Side-chain replacements in a nanobody modelled against SpoVG

The starting design was a 126-residue nanobody, modelled with its three CDR loops against the strands and loops of the putative septation protein SpoVG from Eubacteriales. All structures here were computed, so every effect on binding is a prediction, not a measurement.

Target sequence: MNITDIRIRRIYQDTRLKALVSITVDNDLAVHDIKVIEGPERLFVAMPSRREESGTFRDIVHPITPEARQLLEGMILQKYEEHLALLEEEAEQEHRQS

Starting nanobody: QVQLVESGGGLVQPGGSLRLSCAASGFTSSGSFIYQMGWFRQAPGQGLEAVAAIFVYEDRTYYADSVKGRFTISRDNSKNTLYLQMNSLRAEDTAVYYCAAILWPYDSDDGEWNYWGQGTLVTVSS

Residues are numbered sequentially along each chain, not by an antibody scheme. The binder's Phe33, Tyr35, Tyr57 and Trp104 gathered around target Phe44. Its Phe40, Phe55, Arg60, Tyr62 and Trp113 covered a second patch, from target Gly55 to Phe57, and its Glu58 formed a salt bridge with target Lys35. Each variant was made from the baseline, meaning the best design up to that point.

1. Trp104Ile + Trp113Ser replaced two CDR3 tryptophans, which had rested on target Phe44 and Thr56, respectively. The variant scored far below the baseline and could not be placed reliably on the target. Losing both broad rings probably removed too much contact surface.

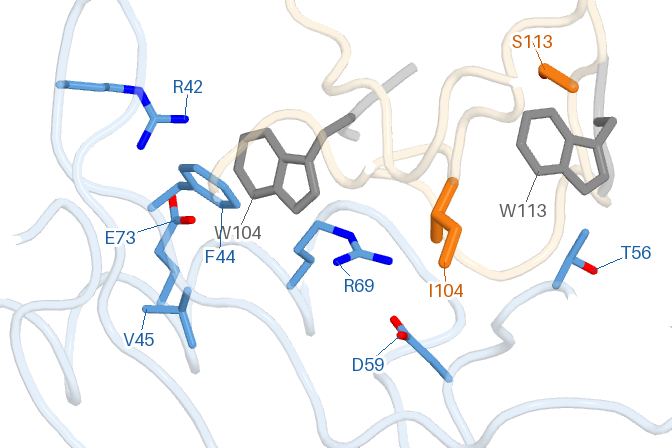
Trp104Ile + Trp113Ser overlaid on the baseline pose near target Phe44 and Thr56, with old side chains gray, new ones orange and target residues blue. In every panel, a dashed line is a polar contact in that particular model; the text goes by what most predictions agree on, which may be fewer bonds.

2. Pro105Trp + Tyr106Phe changed a CDR3 proline that grazed target Arg69 and a tyrosine hydrogen-bonded to target Asp59. Predicted affinity fell, and the pose was uncertain. Exchanging a rigid proline for a bulky ring may have disturbed the loop, although the lost hydroxyl could also have mattered.

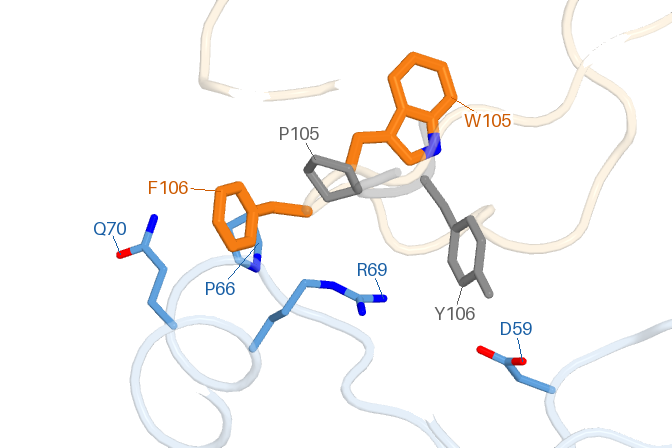
Pro105Trp + Tyr106Phe overlaid on the baseline pose, with target Asp59, Pro66 and Arg69.

3. Phe33Tyr + Trp104His altered two rings touching target Phe44, of which Phe33, in CDR1, also met target Pro40. The pair was predicted to impair binding. No dependable pose emerged, perhaps because both new rings were more polar and suited this hydrophobic patch less well.

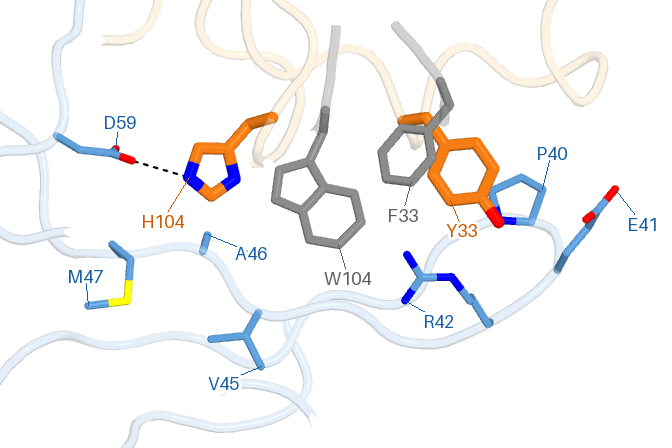
Phe33Tyr + Trp104His with target Pro40, Arg42, Val45 and Asp59.

4. Gln36Trp + Glu58Gln replaced a CDR1 glutamine that brushed target Phe57 and the CDR2 glutamate that paired with target Lys35 and lay against Ile37. This variant scored below the baseline, with its placement unresolved. Neutralizing the salt bridge or crowding position 36 could each have been responsible.

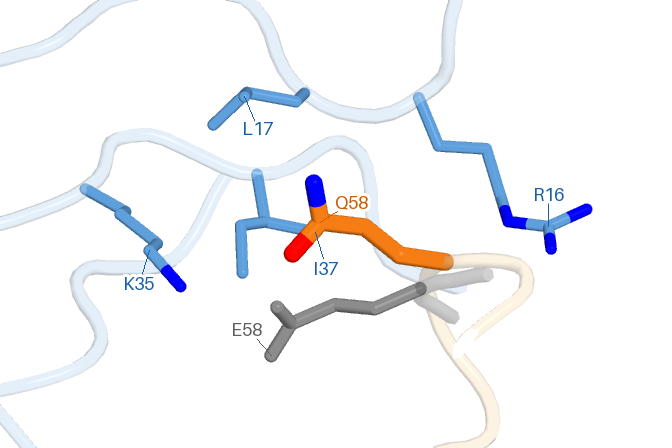
Glu58Gln overlaid on the baseline pose beside target Arg16, Lys35 and Ile37.

5. Phe55Trp + Asp110Gln enlarged a CDR2 ring lying on target Phe57 and neutralized a CDR3 aspartate in light contact with target Arg58. Predicted affinity was essentially unchanged, and the baseline stayed. Trp55 still met target Phe57, while Gln110 made a backbone hydrogen bond to target Arg58. The larger ring apparently offered little extra.

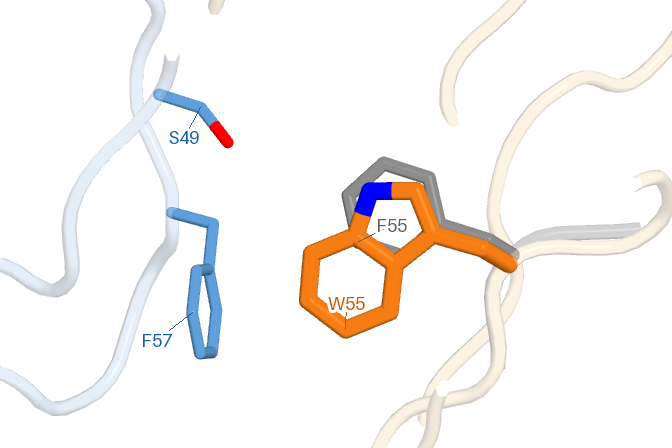
Phe55Trp beside target Ser49 and Phe57.

6. Tyr57Gln + Trp104Leu removed the CDR2 ring that spanned target Arg16, Gly39, Pro40 and Phe44, along with the tryptophan on target Phe44. The combination was computed to be unfavorable, and its contacts could not be assigned. The smaller side chains probably covered this patch less completely.

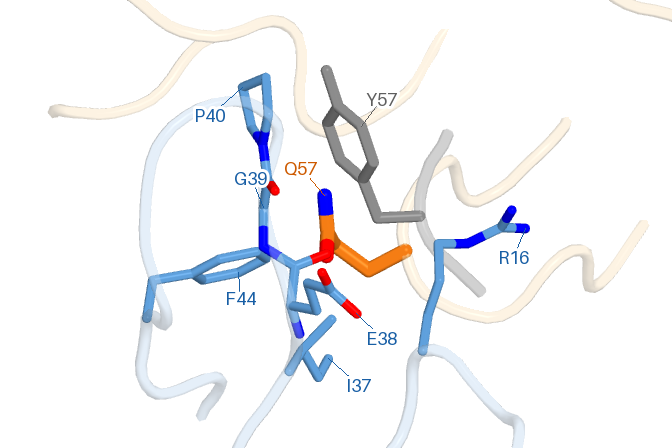
Tyr57Gln overlaid on the baseline pose among target Arg16, Gly39, Pro40 and Phe44.

7. Gln36Asp + Tyr62Phe put an acid near target Phe57 and took the hydroxyl from a CDR2 tyrosine resting on target Arg51 and Gly55. Predicted affinity fell sharply, and no trustworthy pose remained. Partly burying a charge beside a hydrophobic ring may have been costly, but neither replacement was tested alone.

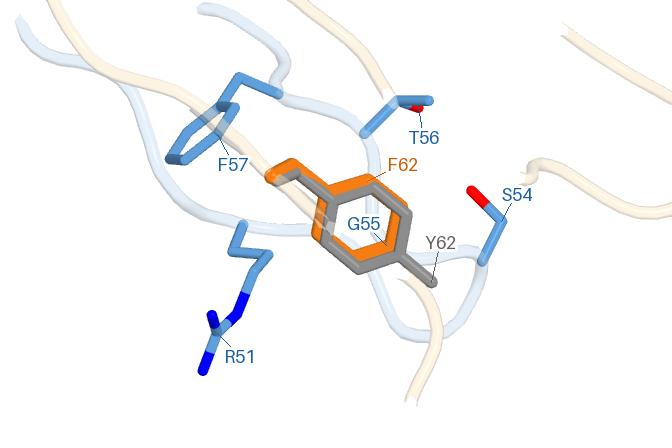
Tyr62Phe overlaid on the baseline pose near target Arg51, Gly55 and Phe57.

8. Gly31Pro + Glu112Tyr changed a CDR1 glycine that skimmed target Arg42 and a CDR3 glutamate that just reached target Arg58. The variant scored about level with the baseline and was not kept. Pro31 remained peripheral, while Tyr112 lay against target Arg58 and hydrogen-bonded to the backbone of Phe57. Binder Asp109 gained a backbone hydrogen bond to target Arg58, but binder Lys68 approached target Arg51, and that repulsion may have offset the gains.

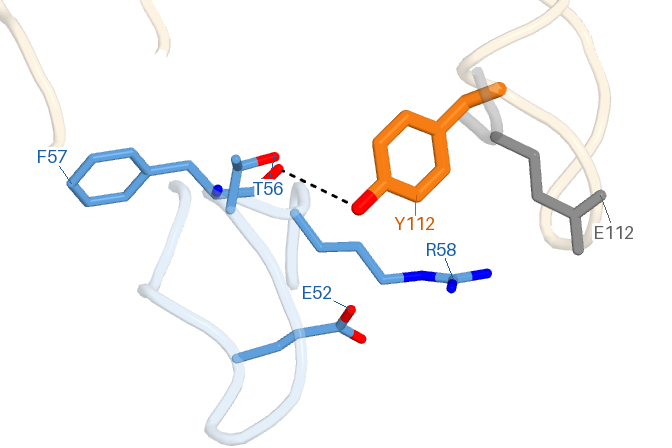
Glu112Tyr with target Thr56, Phe57 and Arg58.

9. Tyr57Asn + Trp113Gly shortened the tyrosine that stretched from target Arg16 to Phe44 and removed the side chain on target Thr56. The pair was predicted to be harmful. The binder had no well-defined position, plausibly because it had lost packing at both patches at once.

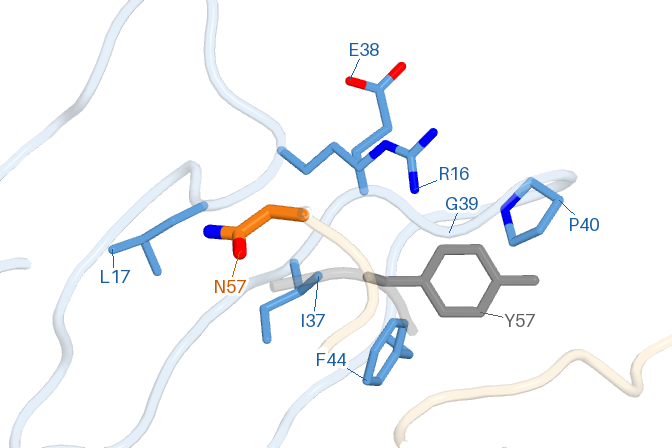
Tyr57Asn with target Arg16, Ile37, Pro40 and Phe44.

10. Arg60Gln + Tyr106Phe changed the tyrosine bonded to target Asp59 and a CDR2 arginine that hydrogen-bonded to target Ser49, leaned on Phe57 and sat near the like-charged Lys35. The variant scored below the baseline, without a reliable pose. Any relief from repulsion was perhaps outweighed by lost hydrogen bonding and packing.

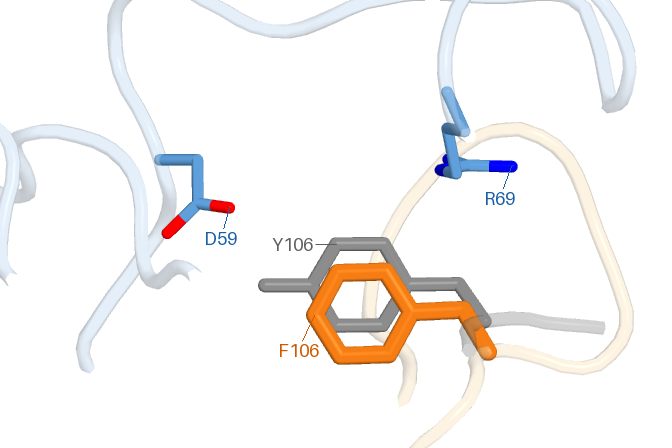
Tyr106Phe with target Asp59 and Arg69.

11. Tyr106Glu + Gly111Lys placed charges in CDR3, at the tyrosine touching target Asp59 and at a glycine with no lasting contact. The pair was predicted to be harmless but no better, and was set aside. Glu106 lost steady contact, and Lys111 only brushed target Thr56 and Arg58. Binder Asp110 gained a salt bridge to target Arg58, and binder Tyr57 reached target Ile37. The Tyr106 hydrogen bond therefore seemed dispensable, or at least replaceable.

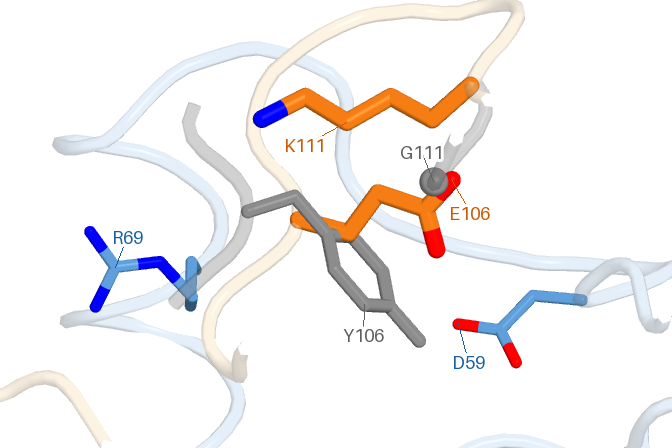
Tyr106Glu + Gly111Lys with target Asp59 and Arg69.

12. Asp59Tyr + Asp110Gln removed two binder acids, the first in CDR2 without a steady partner and the second grazing target Arg58. Predicted affinity held about level, so the baseline was retained. Tyr59 met target Arg16 only lightly, and Gln110 settled against target Arg58. These edge contacts seemed to add little.

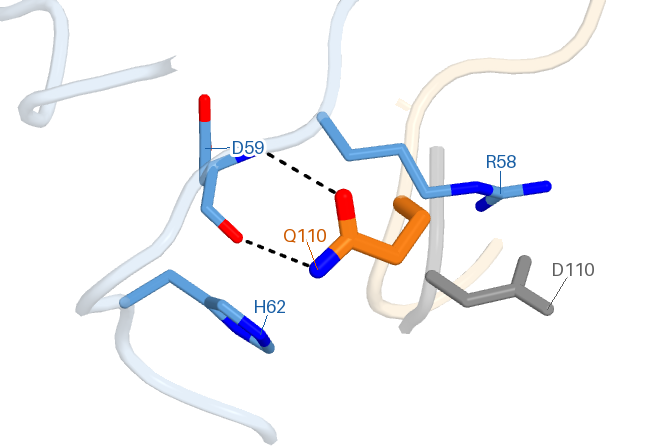
Asp110Gln with target Arg58, Asp59 and His62.

13. Phe55Leu + Trp104Tyr reduced the side chains lying on target Phe57 and Phe44, respectively. The pair was predicted to improve binding and became the baseline. Leu55 kept its contact. Tyr104 touched target Phe44 and Arg69 and hydrogen-bonded to Glu73 and the Val45 backbone. Binder Gln36 gained a hydrogen bond to the target Phe57 backbone, binder Trp113 traded packing for a hydrogen bond at target Thr56, and binder Tyr57 left target Gly39. Tyrosine probably helped by combining a ring with a well-placed hydroxyl, though Leu55 may have contributed.

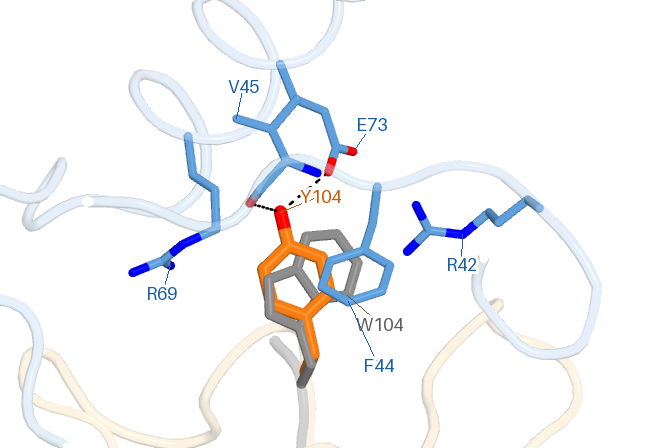
Trp104Tyr among target Phe44, Val45, Arg69 and Glu73.

14. Tyr104Gly + Glu112Asp removed the new tyrosine from target Phe44, Val45, Arg69 and Glu73 and shortened a glutamate now salt-bridged to target Arg58. The variant scored far below the new baseline and could not be positioned with confidence. Glycine offered neither ring nor hydroxyl and may have loosened CDR3, while aspartate may have fallen short of its partner.

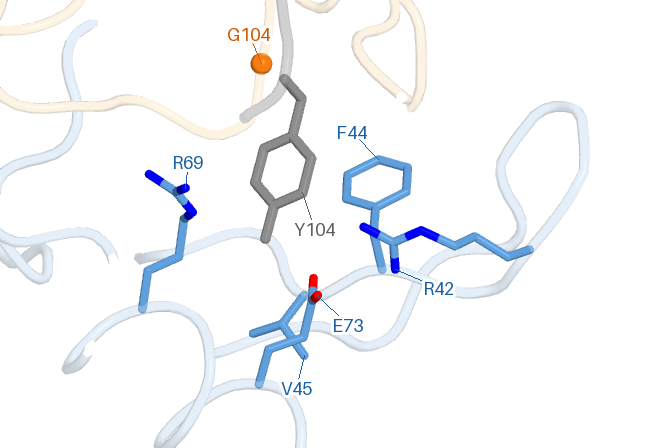
Tyr104Gly among target Phe44, Val45, Arg69 and Glu73.

15. Tyr62Ala + Asp107Ser trimmed the tyrosine then resting on target Arg51, Gly55 and Phe57 and replaced a CDR3 aspartate without steady contacts. Predicted affinity rose greatly, and both replacements were carried forward. Ala62 kept those partners and added target Thr56, while Ser107 remained unengaged. Binder Ala53 now touched target Thr56 and made a backbone-to-backbone hydrogen bond with Gly55. Binder Tyr57 regained target Gly39, and binder Trp113 lost its hydrogen bond. The small alanine probably let the backbones approach, although an indirect effect of Ser107 could not be excluded.

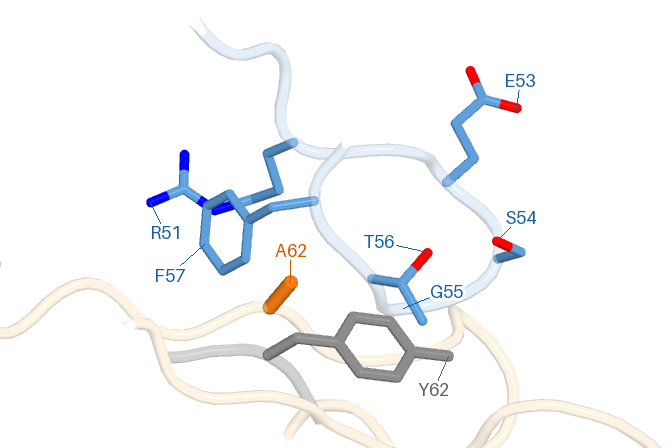
Tyr62Ala with target Arg51, Gly55, Thr56 and Phe57.

16. Phe33Ile + Arg60Phe replaced the ring on target Pro40 and Phe44 and the arginine that engaged target Ser49 and Phe57 near Lys35 and Arg51. The combination was computed to be unfavorable. Both new residues kept the hydrophobic contacts, and some packing appeared elsewhere, but the hydrogen bond to target Ser49 disappeared. That loss, or a poorer fit of branched isoleucine, may have explained the decline.

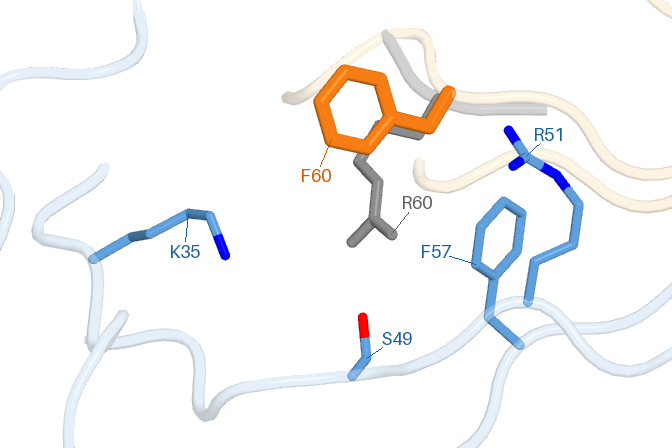
Arg60Phe with target Lys35, Ser49, Arg51 and Phe57.

17. Gly31Leu + Phe33Tyr changed a glycine whose backbone now hydrogen-bonded to target Arg42, plus the ring on target Pro40 and Phe44. The pair was predicted to be very harmful. Both new side chains lay against target Arg42, and Tyr33 kept the old contacts, but the glycine's hydrogen bond vanished, as did that between binder Tyr104 and target Val45. Added bulk in CDR1 may have displaced these polar contacts.

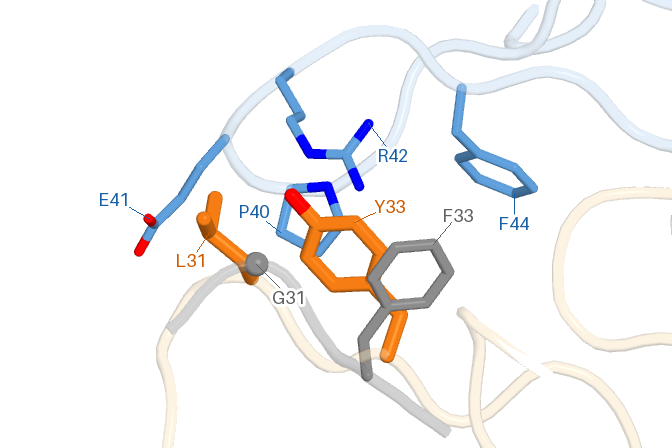
Gly31Leu + Phe33Tyr with target Pro40, Arg42 and Phe44.

18. Phe33His + Tyr106Arg replaced the same ring on target Pro40 and Phe44 and a tyrosine now resting on target Arg69. Predicted affinity fell steeply. His33 retained its neighbors, whereas Arg106 only skimmed target Asp59 and Arg69. A polar ring on a hydrophobic patch and a positive charge near an arginine were both plausible causes.

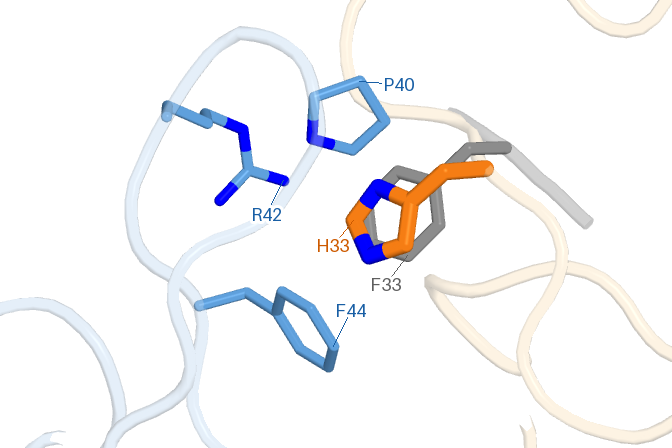
Phe33His with target Pro40, Arg42 and Phe44.

The best design was variant 15, carrying Phe55Leu + Tyr62Ala + Trp104Tyr + Asp107Ser. It scored far above the start, and its interface was modelled with moderate confidence.

Final nanobody: QVQLVESGGGLVQPGGSLRLSCAASGFTSSGSFIYQMGWFRQAPGQGLEAVAAILVYEDRTAYADSVKGRFTISRDNSKNTLYLQMNSLRAEDTAVYYCAAILYPYSSDDGEWNYWGQGTLVTVSS

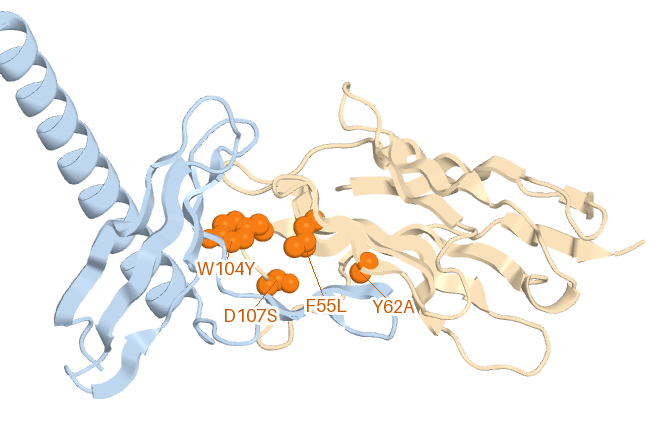
The final complex, with the target pale blue, the binder pale orange and side chains that differ from the start as orange spheres.

The predictions favored a binder that held both target patches, although paired replacements left each position's preference an inference. Around target Pro40 and Phe44, they favored aromatic binder residues: Phe33, Tyr57 and Tyr104, alongside the unvaried Tyr35. Tyrosine at 104 also supplied hydrogen bonds to target Val45 and Glu73. Along target Gly55 to Phe57, they favored a close approach, with a small residue at binder position 62, a hydrophobic one such as leucine at 55, and Gln36 and Trp113 retained. Binder Glu58 and Arg60 provided polar links to target Lys35 and Ser49.

The predictions argued against stripping rings from the aromatic cluster, making binder position 33 more polar, putting bulk or an acid at 36, or giving up those polar links. Changes at binder positions 110 to 112 were often tolerated but brought no predicted gain, and extra packing did not appear to make up for lost hydrogen bonds in the main patches.